# Editing a helical minibinder against bacterial peroxiredoxin

The starting design is a 65-residue minibinder that lays three helices against a bacterial peroxiredoxin. Every structure and binding effect described here is a computational prediction, not a measurement.

Target sequence: MWSEEFDSKILYVQTHGVDDPGRSATPFFLAASAAAMDSEVMIYFTMYGPTLLQREVVDKIGPKGDRGQPLRHFIDQATTLGVRLLVCQPSLDLNDLELDSLIDGVEMIGGAAFNDLAINADAVISF

Starting binder: SDEEFEEFVREAVEIAMEAVRSVKSGRYEEVAERFQRVIDEARESMDEDEFWEFLSRVFDAVLSS

This is the structural model for those sequences.
């Protein structure tokens, strides 16, 4: 799962979703920053986290006026920099979601793969 | 105020950059918590539209540095 090309490997675990939009944006900031500095970065969405990745949600979470950018902007910047977005099937089931209702590029992984990522990461941070 | 807004932006950017530098030193969790606290303080000091502007400013600054 992790490549051998990078010196740093950071795994974020996002558990909050549409329930807390302000906190939901935070890991994208840190992830994008780390990726811009050549770290290999993944965000694992579990519990309510996958609700943030719904195709019809990402444009609706953000400013009501014209000052600032919606959630989609932060997600797109992170993925453009190589941040990978991961989900687990149980959390999709919990939220009555299907993988194809999420934005493009989201990857499904199981618990064994998650554990392998976490054991081999240089840092694991939950939000 | 505009001065408080710019100070929040400056502080958040500095901490985000410090977090990345701290991964190998074992201090990343401490620095990430500090970043989240500044975000939480900013949210309490601003209305919702100002908060999203703040987030956009921090994000752009971090990516351009």

Binder helix 1 rests on target Met37, while helices 2 and 3 gather nonpolar side chains around target Phe29 and Phe74. Binder Asp40 and Glu53 form salt bridges with target Arg23 and Arg67, respectively. Each design edits the parent, meaning the best binder so far, and is compared with it.

## Val62 to Ile

If we change Val62 to Ile, do we lose affinity?

Result: No, predicted affinity is kept. Either side chain sits on helix 3 against target Ser33, and the extra carbon finds no new partner. The parent stays.

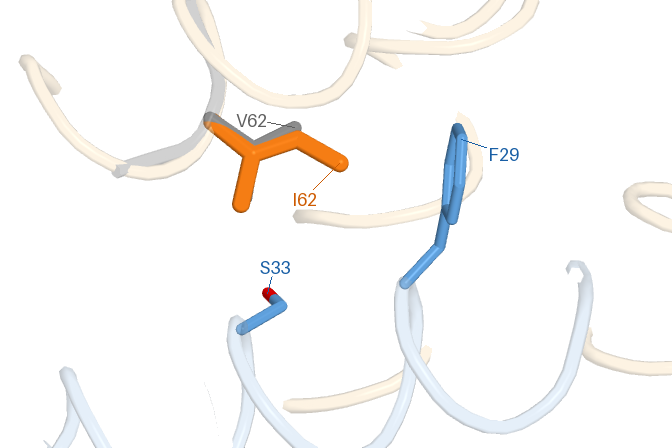
Val62 to Ile, with the old side chain gray, the new one orange, and target Phe29 and Ser33 blue. Here and below, any dashes link polar atoms that lie close in one sampled model; the description keeps to bonds found in a majority of the models.

## Leu55 to Gln

Does Leu55 to Gln improve binding?

Result: Yes, an improvement is predicted. On helix 3, leucine leans on target Phe29, whereas glutamine brushes target Gly22, Ala25 and Thr26. An amide may suit this more polar spot, though such light contacts explain little. Gln55 is carried forward.

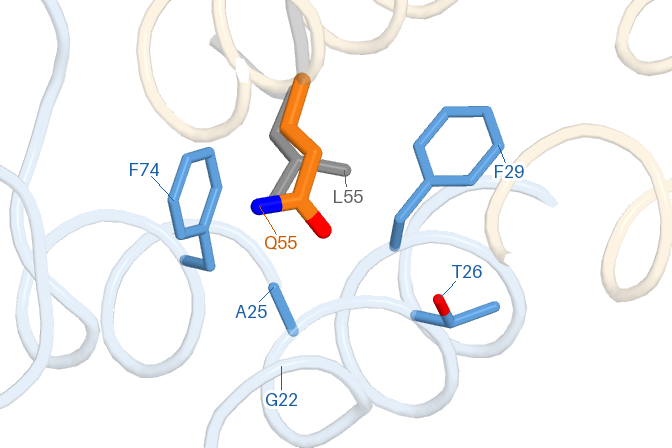
Leu55 to Gln, with target Gly22, Ala25, Thr26, Phe29 and Phe74.

## Tyr28 to His, Arg43 to Met, Trp52 to Lys and Ser56 to Thr

Should we prioritize combining Tyr28 to His, Arg43 to Met, Trp52 to Lys and Ser56 to Thr?

Result: No, predicted binding falls sharply. This design cannot be placed reliably, so its contacts are unknown. In the parent, Tyr28 hydrogen-bonds to target Tyr12, Arg43 pairs with target Asp20, and Trp52 covers target Ile61, Pro63 and Phe74. Disrupting these could be costly, but no single edit can be blamed.

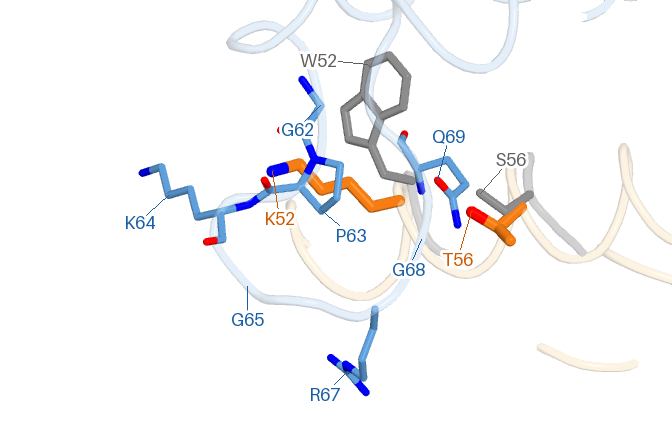
Trp52 to Lys and Ser56 to Thr, overlaid on the parent's pose, with target Pro63, Lys64, Arg67 and Gln69.

## Glu33 to Arg

Does changing Glu33 to Arg cost affinity?

Result: Yes, modelled affinity falls. Neither side chain at this helix 2 position holds a lasting contact with the target. Helix 1 contacts shift, but the cause of the loss is unclear.

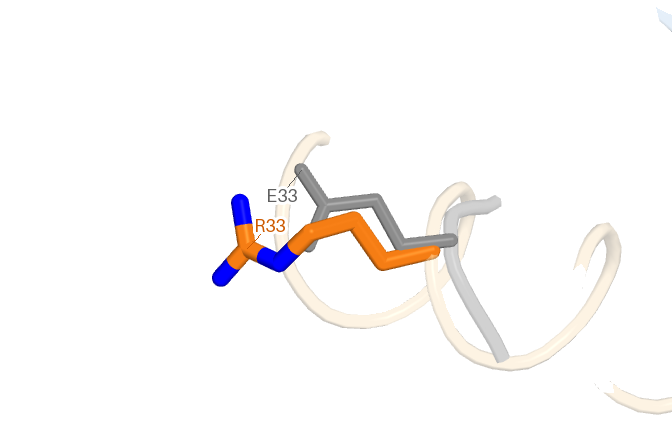
Glu33 to Arg, with no target residue near enough to draw.

## Val20 to Gly

Is Val20 to Gly an improvement?

Result: No, it is a predicted regression. Valine on helix 1 rests against target Met37, which glycine only grazes. Binder Ala16 gains a backbone hydrogen bond to target Ser33, but in this parent that apparently fails to repay the lost packing. Val20 stays.

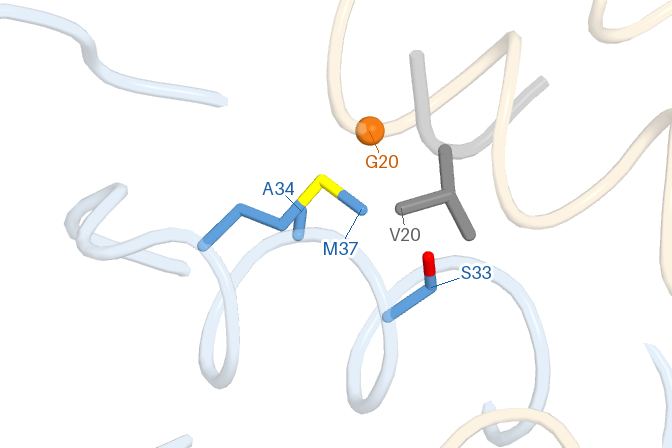
Val20 to Gly, with target Ser33, Ala34 and Met37.

## Ser56 to Thr

Should we prioritize Ser56 to Thr alone?

Result: Yes, computed binding rises. Threonine keeps serine's hydrogen bond from helix 3 to the backbone of target Gln69 and adds packing against target Gly68 and Gln69. Its extra methyl group probably makes a closer fit with this loop. Thr56 joins Gln55 in the parent.

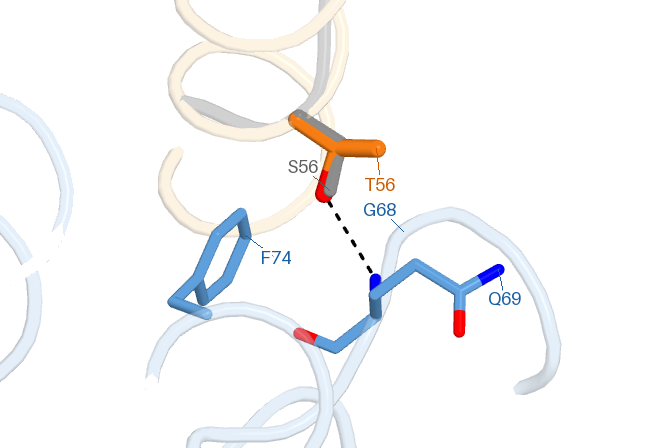
Ser56 to Thr, with target Gly68, Gln69 and Phe74.

## Phe59 to Met

If we change Phe59 to Met, do we lose affinity?

Result: Yes, predicted affinity falls. The ring on helix 3 touches target Ala25, Phe29 and Phe74. Methionine keeps the aromatic partners but trades target Ala25 for Gln77. With these neighbours, a flexible chain may fill the site less well. The parent stays.

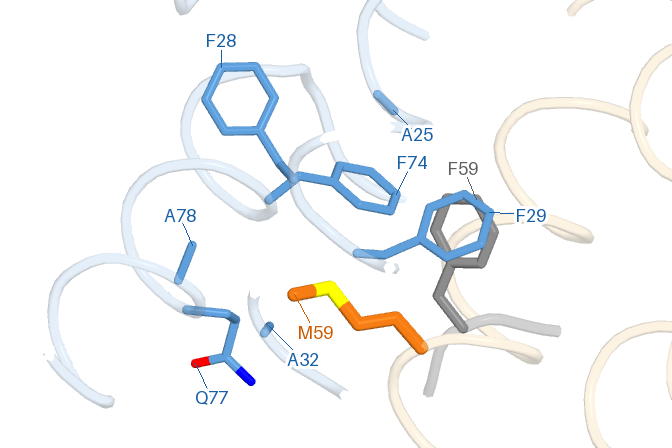
Phe59 to Met, with target Ala25, Phe29, Phe74 and Gln77.

## Glu33 to Arg alongside Thr56

Does Glu33 to Arg improve binding now that the parent carries Thr56?

Result: No, a regression is predicted again. The position still has no stable target partner. Binder Arg43 now lies near target Arg23, so added positive charge may be unwelcome, though the evidence is indirect.

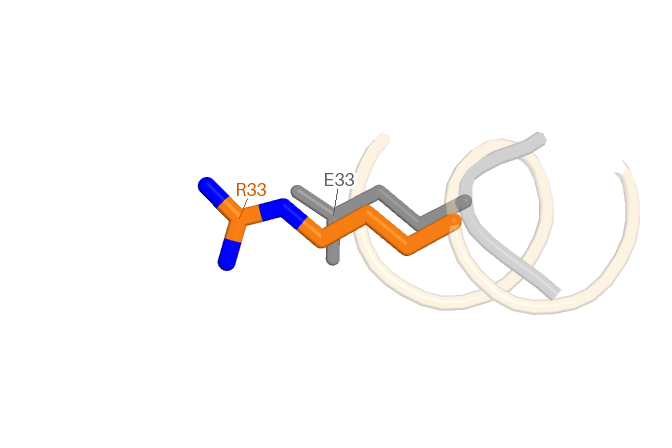
Glu33 to Arg, with no target residue within drawing range.

## Tyr28 to Trp

Is Tyr28 to Trp worth prioritizing?

Result: No, expected binding drops steeply. Tyrosine on helix 2 lies against target Ile10, Tyr12 and Ile125 and hydrogen-bonds to that Tyr12. Tryptophan reaches target Leu30 but gives up the bond and the Ile10 contact, suggesting that these strands favor tyrosine's shape and hydroxyl.

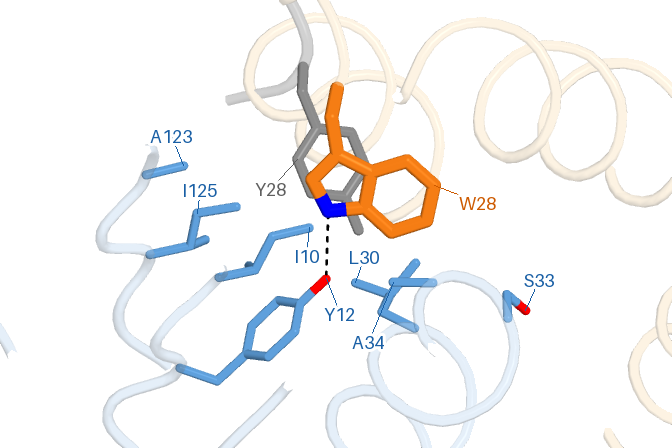
Tyr28 to Trp, with target Ile10, Tyr12, Leu30 and Ile125.

## Asp40 to Trp

Do we lose affinity with Asp40 to Trp?

Result: Yes, the predicted loss is large. Aspartate on helix 2 forms a salt bridge with target Arg23. Tryptophan still touches the arginine, but a neutral ring appears to be a poor substitute for the opposite charge.

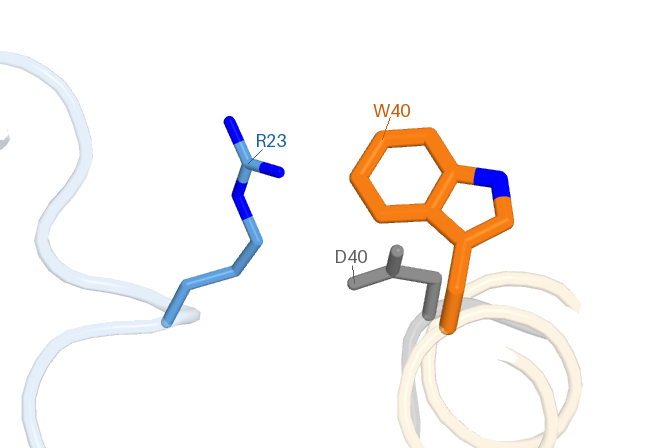
Asp40 to Trp, with target Arg23.

## Ile39 to Asn

Does Ile39 to Asn represent an improvement?

Result: No, modelled binding is far worse. Isoleucine on helix 2 only skims target Thr26, while asparagine hydrogen-bonds to it. The new bond may not cover the cost of burying an amide, and asparagine generally supports helices less well.

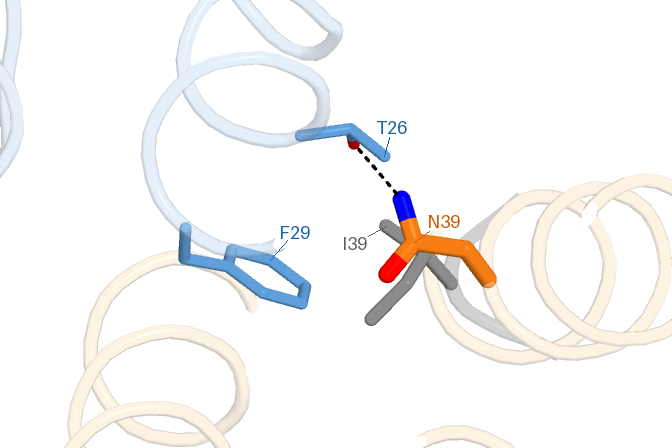
Ile39 to Asn, with target Thr26 and Phe29.

## Thr56 to Lys

Should Thr56 to Lys be a priority?

Result: No, predicted binding falls greatly. Lysine still lies along target Gly68 and Gln69 but loses the hydrogen bond to the Gln69 backbone. Serine and threonine both make that bond, so a short hydroxyl side chain seems important.

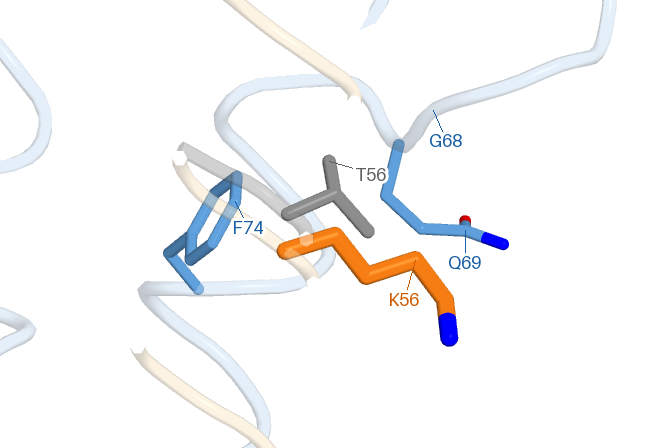
Thr56 to Lys, with target Gly68, Gln69 and Phe74.

## Phe59 to Thr

If we change Phe59 to Thr, do we lose affinity?

Result: Yes, computed affinity drops sharply. Threonine still reaches target Phe29 and Phe74 but loses target Ala25. It is probably too small and polar to fill this hydrophobic site.

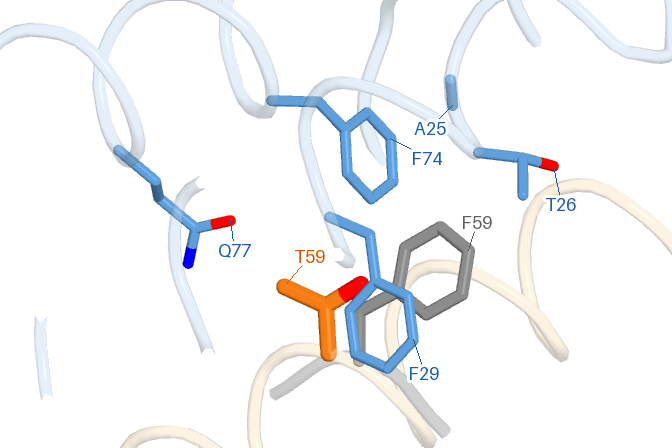
Phe59 to Thr, with target Ala25, Phe29 and Phe74.

## Gly26 to Glu

Does Gly26 to Glu improve binding?

Result: Yes, predicted binding improves. This position lies in the loop before helix 2, and neither residue consistently touches the target, so contacts do not explain the gain. A stiffer loop or added negative charge might contribute. Glu26 is carried forward.

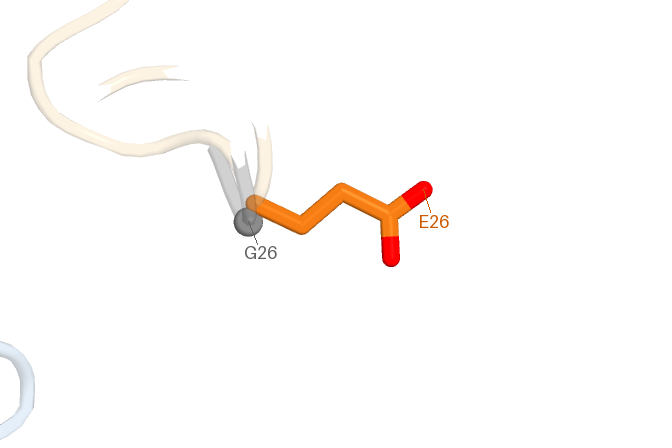
Gly26 to Glu, with no target residue close enough to show.

## Ala32 to Val, Gln36 to Arg, Arg43 to Met and Phe59 to Met

Should we prioritize combining Ala32 to Val, Gln36 to Arg, Arg43 to Met and Phe59 to Met?

Result: No, expected binding falls. Binder Val32, like alanine, makes only glancing contact. Position 36 leaves target Thr26 for Phe127 and the Ser126 backbone, Met43 forfeits the salt bridge to target Asp20, and Met59 again trades target Ala25 for Gln77. The lost bridge may matter, but this design cannot separate the effects. The parent stays.

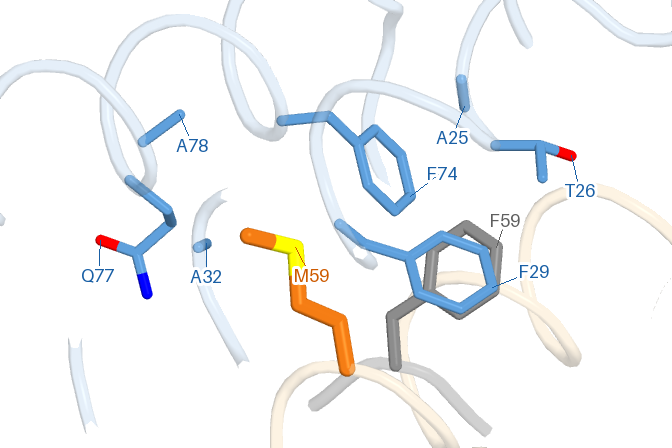
Phe59 to Met within the combined design, with target Ala25, Phe29, Phe74 and Gln77.

## Val20 to Gly, Gln36 to Glu, Phe59 to Met and Val62 to Ile

If we combine Val20 to Gly, Gln36 to Glu, Phe59 to Met and Val62 to Ile, do we lose affinity?

Result: No, we gain predicted affinity. Gly20 hardly meets the target, but binder Met17 and Arg21 now cover target Met37. Position 36 moves from target Thr26 to Phe127. Met59 nestles among target Phe28, Phe29, Ala32, Phe74 and Gln77, and Ile62 adds target Ser33 to valine's contact with Phe29.

In earlier parents, Gly20 and Met59 each lower predicted binding and Ile62 is neutral, while Glu36 is untested alone. The edits may cooperate, but none can take sole credit. All four are carried forward.

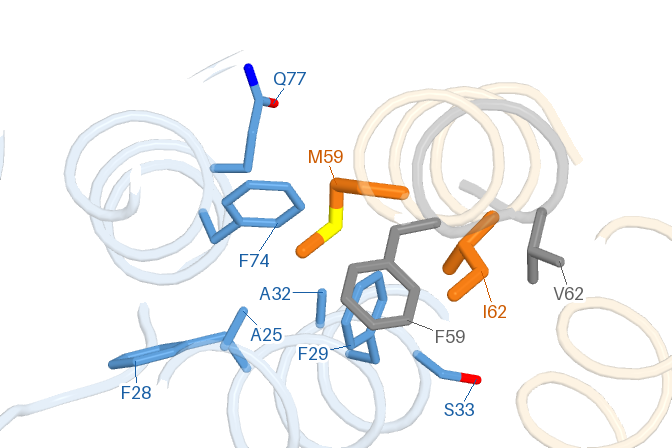
Phe59 to Met and Val62 to Ile, with target Phe28, Phe29, Ala32, Ser33, Phe74 and Gln77.

## Phe35 to Asn

Is Phe35 to Asn an improvement?

Result: No, a large regression is predicted. Phenylalanine on helix 2 spans target Thr26, Phe29 and Leu30, whereas asparagine retains only Leu30. The small amide likely leaves this mostly nonpolar surface poorly covered. Phe35 stays.

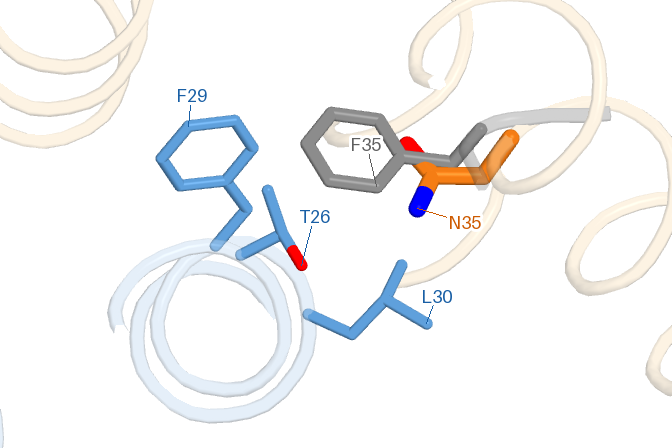
Phe35 to Asn, with target Thr26, Phe29 and Leu30.

## What this target wants from a binder

The best design carries Val20 to Gly, Gly26 to Glu, Gln36 to Glu, Leu55 to Gln, Ser56 to Thr, Phe59 to Met and Val62 to Ile. It is predicted to bind far better than the start, with a confidently modelled interface.

Final binder: SDEEFEEFVREAVEIAMEAGRSVKSERYEEVAERFERVIDEARESMDEDEFWEFQTRVMDAILSS

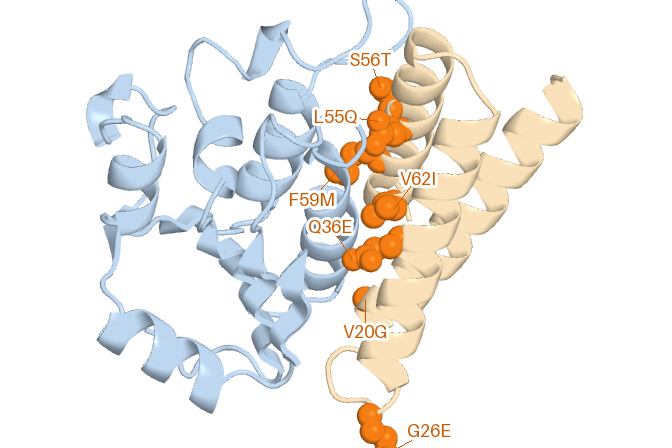
The final complex, with the target pale blue, the binder pale orange and side chains that differ from the start as orange spheres.

The predictions favor substantial nonpolar side chains over the target surface around Phe29 and Phe74. The binder supplies Phe35, probably helped by Trp52, and either phenylalanine or methionine at 59. Methionine there, like glycine at 20, is favored only within the final combination.

Around this core, the predictions favor specific polar partners on the binder: Tyr28 for target Tyr12, Asp40 for target Arg23, and Thr56 for the backbone of target Gln69. They also prefer binder Gln55 and Glu26, for less evident reasons.

They argue against small polar residues at binder positions 35, 39 and 59, tryptophan at 28 or 40, and positive charge at 33 or 56.